Side-chain substitutions in a minibinder against a Carnobacterium acetyltransferase

The target is an acetyltransferase family protein from Carnobacterium.

Target sequence: MNQISLKEVTKENIEDILQLQVKESQKSFVATTSKSLAYAYVSRDAVSPYGIYEEEQLIGYVSLIFDENDQMYNIWHFLIDAKYQGYGYGKKAMRAVMYNIREKAYGLTNTVALGVDLNNKLAIHLYEEFGFIDSGETDDDGELIMLCKI

Starting minibinder sequence: SLITKATVYLFKDGEEVAEVKVYQDSEDGLFYVDNDVANEKAIEYFEGFDDLKVYKTLKEAGDALGKVVSRNDLVVEGYGELFDEFYSYVNN

Modelled complex:
């Protein structure tokens, strides 16, 4: 049974996490893990960065954040390494992320937000399966904002 | 909205190696294929499978998966509104 887990970023895994890469077509839409970790460092009371693992294999990364202005959780810098994309790891990773949020919520809010490209029909469908709903709004980069109550 | 049209299971030597969902978007009419491998070893069966996994026709989607199935001697089972048609393209 292939189990996905979120593991803290440590001295032992940070170099592997820094080497994660999305497909070339996605690089303009996804922050690098180095940039995400820099944001996590300066906001460490609100931001929780994780490596995403299948057993002992690093396959992706996610940064979870409490947005103090809107009092909601954000699935922020979520990525699956290019060689693991298209094989269902995104769905399995998202399951682990939602479990983590529900078990370890940081604030008083019950809302989780994410942004997604309007043309990424498979990702939107995936997020709908996890209870995300189109908010009717887009962010400054033109991504659809989706919301989920937990 | 993506509508599930077929759910497909792939087996190697009696063991499941992947589940494949075939969707059709009610808005653009295109077919979207999403696969979940059963384990990391199964990834190699899908080398050369279309990275975009978006097809204009069910036949194109079936032909693409058919190359994977034929190359690796996989057994195909499944169900769904369009499964019988999809299966005919996969195993042609």
């Amino acid at each position: 049974m292939n189990q996905i887990s979120l593991k803290e970023v440590t001295k032992e895994n940070i170099e592997d996490i820094l080497q994660l890469q999305v497909k070339e077509s996605q690089k303009s839409f996804v922050a690098t893990t180095s940039k995400s970790l820099a944001y996590a460092y300066v906001s460490r009371d609100a931001v929780s960065p994780y490596g995403i693992y299948e057993e002992e294999q690093l396959i992706g990364y996610v940064s979870l954040i409490f947005d103090e202005n809107d009092q909601m959780y954000n699935i922020w810098h979520f990525l699956i390494d290019a060689k693991y994309q298209g094989y269902g790891y995104g769905k399995k990773a998202m399951r682990a992320v939602m479990y983590n949020i529900r078990e370890k919520a940081y604030g008083l809010t019950n809302t989780v937000a994410l942004g997604v490209d309007l043309n990424n029909k498979l990702a939107i469908h995936l997020y709908e399966e996890f209870g995300f709903i189109d908010s009717g709004e887009t962010d400054d980069d033109g991504e659809l904002i989706m919301l989920c109550k937990i | 909205s993506l509508i599930t049209k077929a759910t497909v299971y792939l087996f190697k030597d009696g063991e499941e190696v992947a589940e494949v969902k075939v969707y059709q978007d009610s808005e653009d009419g295109l077919f979207y294929v999403d696969n979940d491998v059963a384990n990391e070893k199964a990834i190699e069966y899908f080398e050369g499978f279309d990275d975009l996994k978006v097809y204009k026709t069910l036949k194109e989607a079936g032909d693409a998966l058919g190359k994977v199935v034929s190359r690796n001697d996989l057994v195909v089972e499944g169900y769904g509104e369009l499964f019988d048609e999809f299966y005919s393209y996969v195993n042609n």

All structures and changes in binding described here are computed predictions, not measurements.

1. Problem: The starting design is the first reference. Its L2, on the first strand, rests against target K121, L122 and H125. What does L2N do? Solution: Predicted affinity falls sharply, and the model cannot place the mutant on the target with confidence. A small polar amide is probably a poor replacement for leucine's hydrophobic surface.

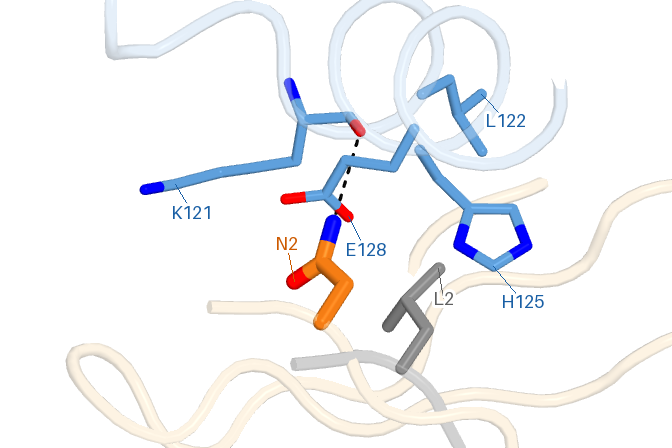
L2N beside target K121, L122, H125 and E128, with the old side chain in gray, the new one in orange and target residues in blue. Only one of the repeated predictions is pictured each time, with dashes for its possible hydrogen bonds; a bond that most other predictions lack is treated as absent in the text.

2. Problem: Binder L2 touches target K121, L122 and H125, while binder F46, on the first helix, lies against target Y87. How does L2A with F46Y fare? Solution: By the model, this mutant is far less likely to bind, and no reliable complex emerges. Alanine may be too short, or the added hydroxyl unwelcome, but the two effects cannot be separated.

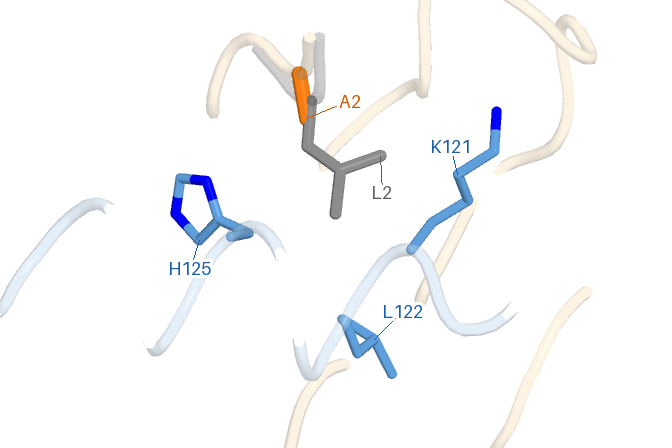
L2A overlaid on the reference pose, with target K121, L122 and H125.

3. Problem: Binder E40, on the first helix, sits close to target E54, which shares its charge. What follows from E40M? Solution: Predicted affinity increases, and the mutant becomes the reference. M40 lies against target E54, Q57 and Y84, and its backbone hydrogen-bonds to target Y89. Binder V37 also reaches Y89, while binder N35 loses a hydrogen bond to the target G86 backbone. Methionine likely relieves repulsion and adds packing.

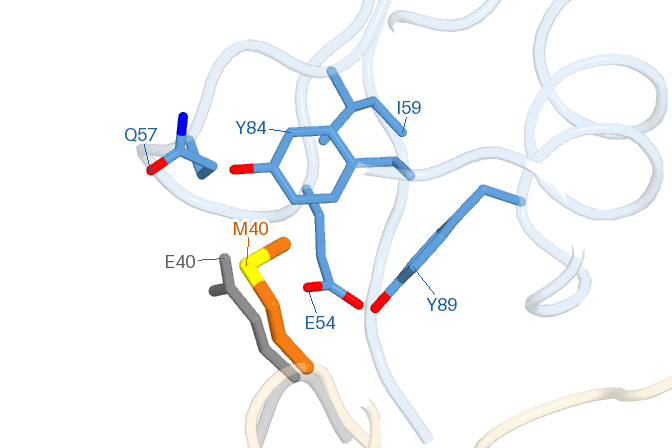
E40M among target E54, Q57, I59, Y84 and Y89.

4. Problem: Two binder loop residues lie at the fringe of the interface, N39 grazing target N2 and Y89, and D51 grazing target K23. What happens with N39S and D51I? Solution: Predicted affinity rises, and both substitutions are carried forward. S39 keeps the same faint contacts, I51 just reaches target G86, and binder N35 regains its hydrogen bond to G86. These small shifts do not clearly explain the gain, and neither substitution can be credited alone.

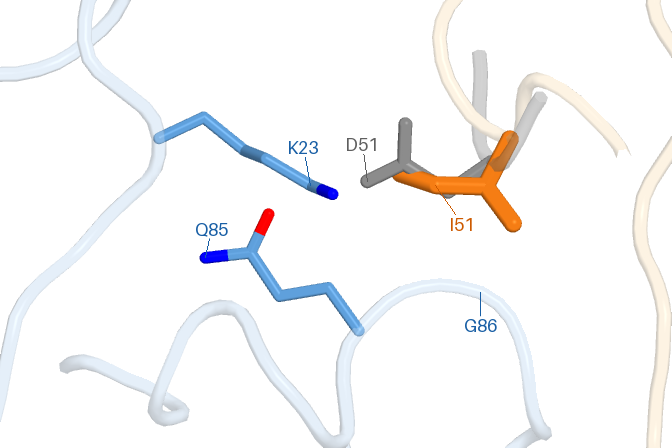
D51I near target K23, Q85 and G86.

5. Problem: The ring of binder Y23, on the second strand, leans on target L122 and H125. What is the effect of Y23R? Solution: There is a large decrease in predicted affinity. R23 forms a salt bridge with target E129, but the ring's contacts are gone and binder L2 no longer touches target K121. The ion pair apparently cannot make up for the lost packing.

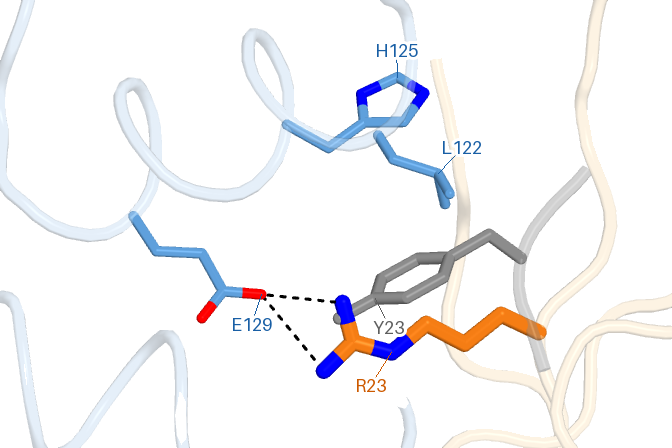
Y23R with target L122, H125 and E129.

6. Problem: Binder F46 contacts target Y87, and binder L52, in a loop, brushes target Q85. What do F46A and L52T do together? Solution: Predicted affinity falls steeply. A46 still touches Y87, T52 hydrogen-bonds to target K23, and binder D25 gains packing against target K121. A methyl group covers much less of a tyrosine than a phenyl ring does, which could explain the loss, although L52T may contribute.

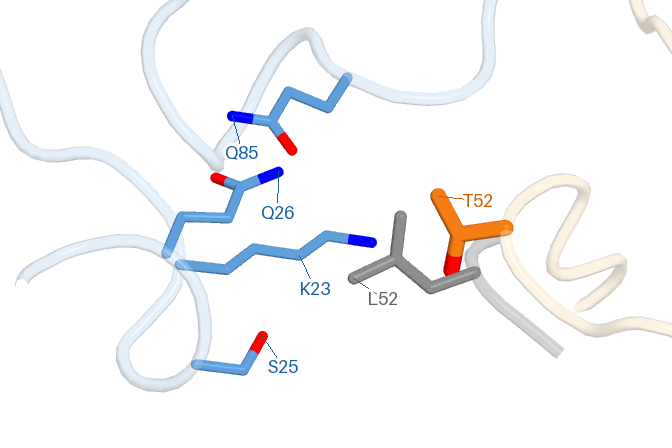
L52T near target K23, S25, Q26 and Q85.

7. Problem: Binder L2 sits against target K121, L122 and H125. How does L2K compare with the reference? Solution: The model finds it much less likely to bind. K2 keeps only H125 of those three and pairs with target E128. Binder Y23 and Y32 lose target L122, and binder D25 loses its salt bridge to K121. Binder D34 pairs with target K91 but also approaches the like-charged target E129. A positive charge near K121 plausibly unsettles the whole patch.

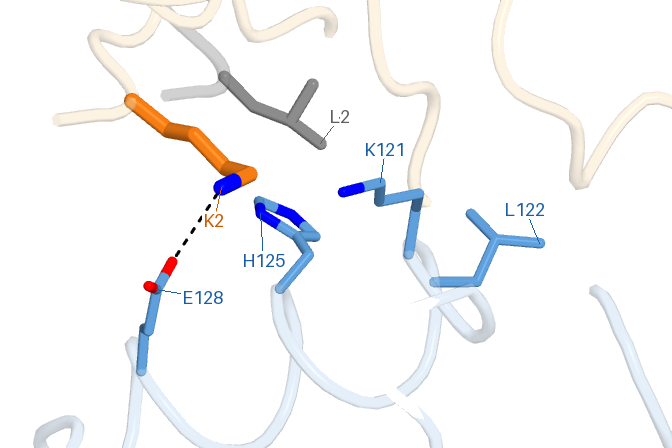
L2K beside target K121, L122, H125 and E128.

8. Problem: Binder Y23 lies against target L122 and H125, and binder V33, on the third strand, only skims L122. What comes of Y23H with V33H? Solution: Predicted affinity decreases greatly, and the pose is too uncertain to read contacts from. Losing the tyrosine ring may be costly, as Y23R suggests, but V33H could share the blame.

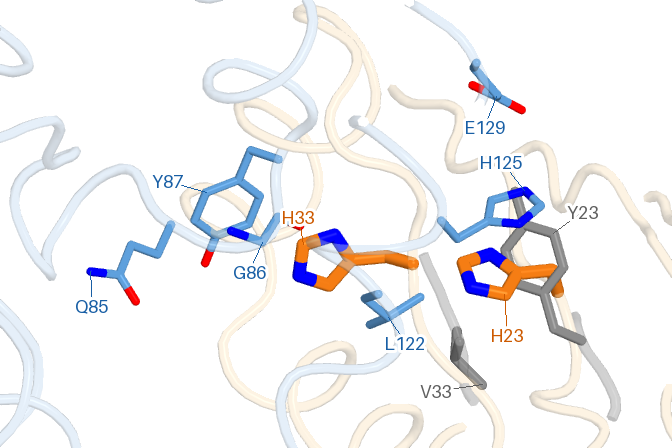
Y23H and V33H overlaid on the reference pose, with target residues including Y87, L122 and H125.

9. Problem: Binder S39, in the loop before the first helix, makes only glancing contact with target N2 and Y89. What does S39V do? Solution: A sharp fall in predicted affinity follows, with no dependable placement of the binder. The faint contacts of serine do not explain this. One possibility is that a branched, nonpolar side chain suits the turn into the helix poorly.

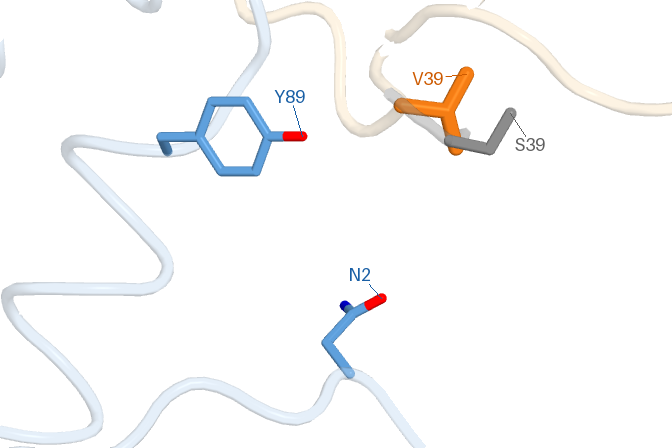
S39V near target N2 and Y89.

10. Problem: In the reference, binder I43 on the first helix touches target Y84 and Y87. How does I43W fare? Solution: The mutant is far less likely to bind, by the model. W43 keeps Y87 but loses Y84, and binder V37 loses target Y89. The broad indole ring probably fits poorly among these tyrosines.

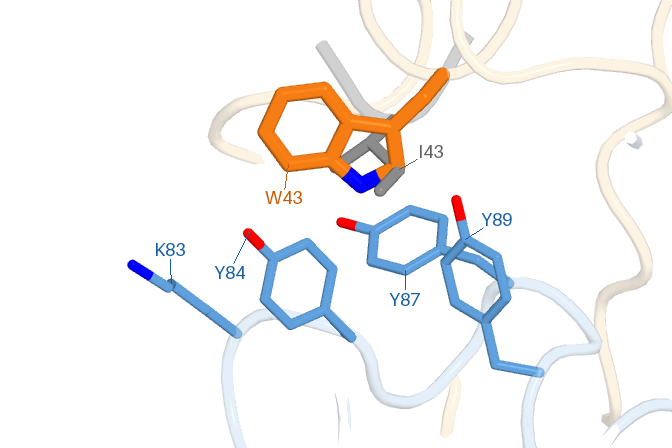
I43W with target K83, Y84, Y87 and Y89.

11. Problem: I43V removes one carbon from that same binder side chain, which touches target Y84 and Y87. What is the result? Solution: Predicted affinity decreases, though less than with tryptophan. V43 touches only Y87, and binder V37 again loses target Y89. Since a larger and a smaller residue both lose Y84, shape seems to matter here as well as hydrophobicity.

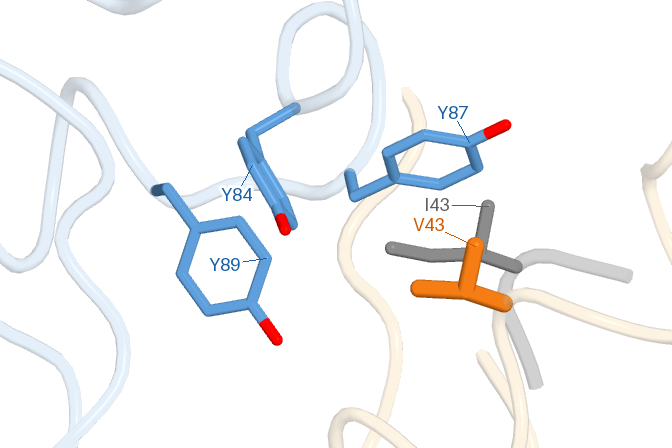
I43V with target Y84, Y87 and Y89.

12. Problem: Binder L52 has only a marginal contact, with target Q85. What happens with L52D? Solution: Predicted affinity rises, making this mutant the reference. D52 lies against target K23 and forms a salt bridge with it. Binder D34 now touches target L122, and binder N35 and I51 touch target Y87, although N35 loses its hydrogen bond to target G86. The likely benefit is that an underused leucine becomes a charge partner for lysine.

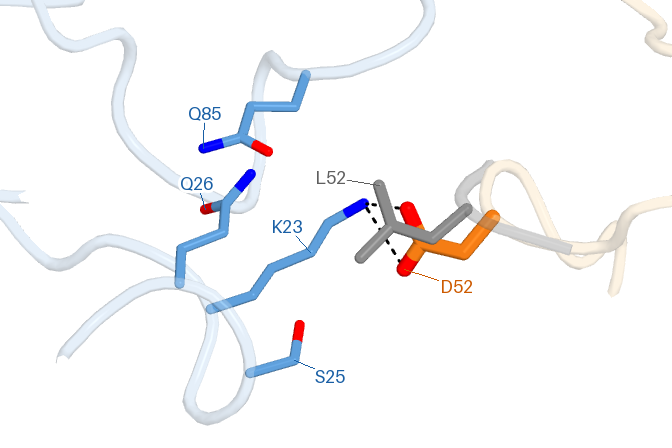
L52D near target K23, S25, Q26 and Q85.

13. Problem: Binder D34, on the third strand, touches target L122. Binder M40 contacts target E54, Q57 and Y84, with a backbone hydrogen bond to target Y89. What do D34I and M40E do together? Solution: Predicted affinity falls by a wide margin. I34 still touches L122, while E40 gives up the methionine's contacts and puts a negative charge back beside E54. Binder L2 and Y32 lose target K121 and binder Y23 loses L122, though binder N35 regains its bond to target G86. Given mutant 3, renewed repulsion is a likely contributor.

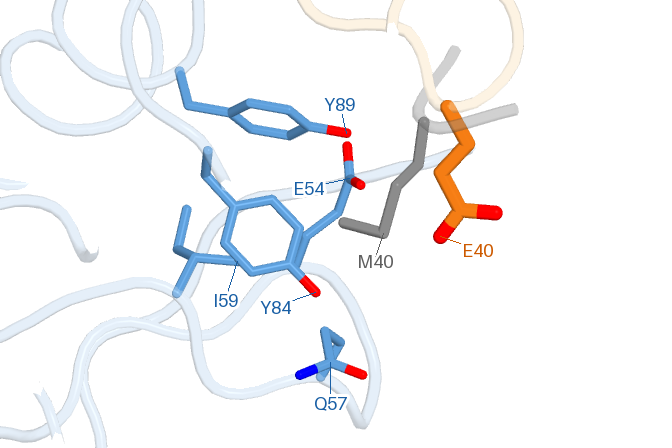
M40E among target E54, Q57, I59, Y84 and Y89.

14. Problem: The reference now carries D52, and its I43 still touches target Y84 and Y87. What does I43V do in this setting? Solution: Predicted affinity decreases sharply. V43 again keeps Y87 and loses Y84, presumably for lack of reach. The contacts do not explain why the penalty is larger than in mutant 11.

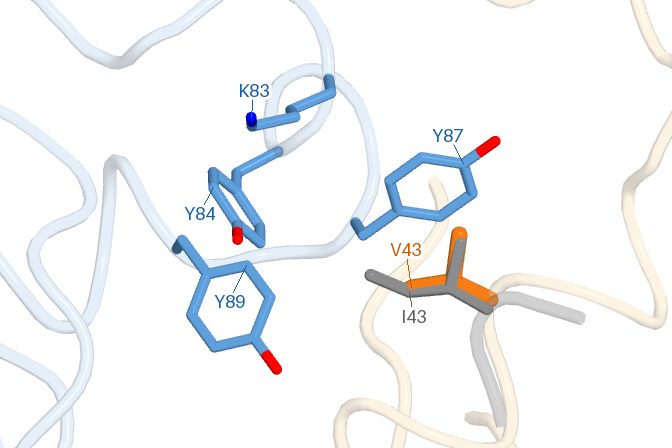
I43V with target K83, Y84, Y87 and Y89.

15. Problem: Binder D34 rests on target L122. What is the effect of D34I alone? Solution: Predicted affinity is essentially unchanged, and the reference keeps D34. I34 retains the L122 contact. Binder D28 gains a salt bridge to target K121, while binder Y23 loses L122 and binder Y32 loses K121. The position appears to tolerate either residue, which points to M40E as the main cause of the loss in mutant 13.

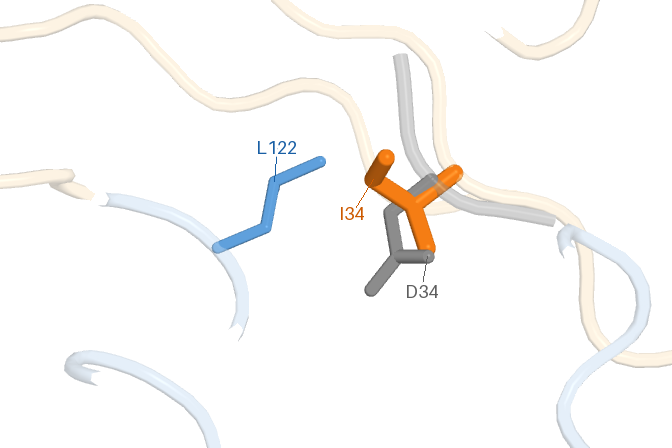
D34I beside target L122.

16. Problem: Binder F46 lies against target Y87, and binder D52 is salt-bridged to target K23. How does F46I with D52L fare? Solution: By the model, binding becomes much less likely. I46 still touches Y87 and L52 touches K23, but the salt bridge is gone. Binder D34 loses target L122, binder N35 loses Y87, and binder M40 loses its hydrogen bond to target Y89. Removing the charge probably undoes the gain of mutant 12, and losing the aromatic ring may add to the cost.

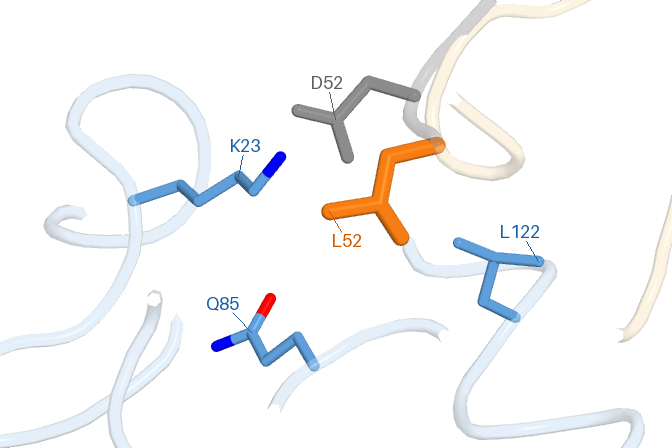
D52L with target K23, Q85 and L122.

The best design in the series is mutant 12, which carries E40M, N39S, D51I and L52D. Its predicted affinity is far above that of the starting design, and its interface is modelled with confidence.

Final sequence: SLITKATVYLFKDGEEVAEVKVYQDSEDGLFYVDNDVASMKAIEYFEGFDIDKVYKTLKEAGDALGKVVSRNDLVVEGYGELFDEFYSYVNN

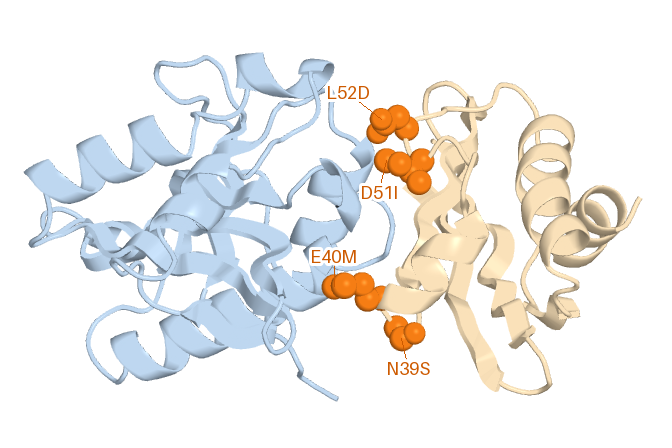
The final complex, with the target in pale blue, the binder in pale orange and the side chains that differ from the start as orange spheres.

The predictions favor a binder that covers two patches on this target. At target K121, L122 and H125, they favor leucine at binder position 2 and tyrosine at 23, supported by binder Y32 and a salt bridge from binder D25. At target Y84, Y87 and Y89, they favor an uncharged methionine at binder position 40 and isoleucine at 43. Binder F46 also covers Y87 and seems worth keeping, although it is only ever changed alongside another residue. Binder N35 and V37 add backbone hydrogen bonds to target G88 and Y87.

Around these patches, the model prefers aspartate at binder position 52, facing target K23. Binder S39 and I51 are favored as a pair, and position 34 accepts aspartate or isoleucine. The predictions argue against a negative charge beside target E54, valine at binder position 39, and a larger or smaller side chain at 43. They also argue against trading the packing at binder positions 2 and 23 for polar or charged groups, even when a new salt bridge results.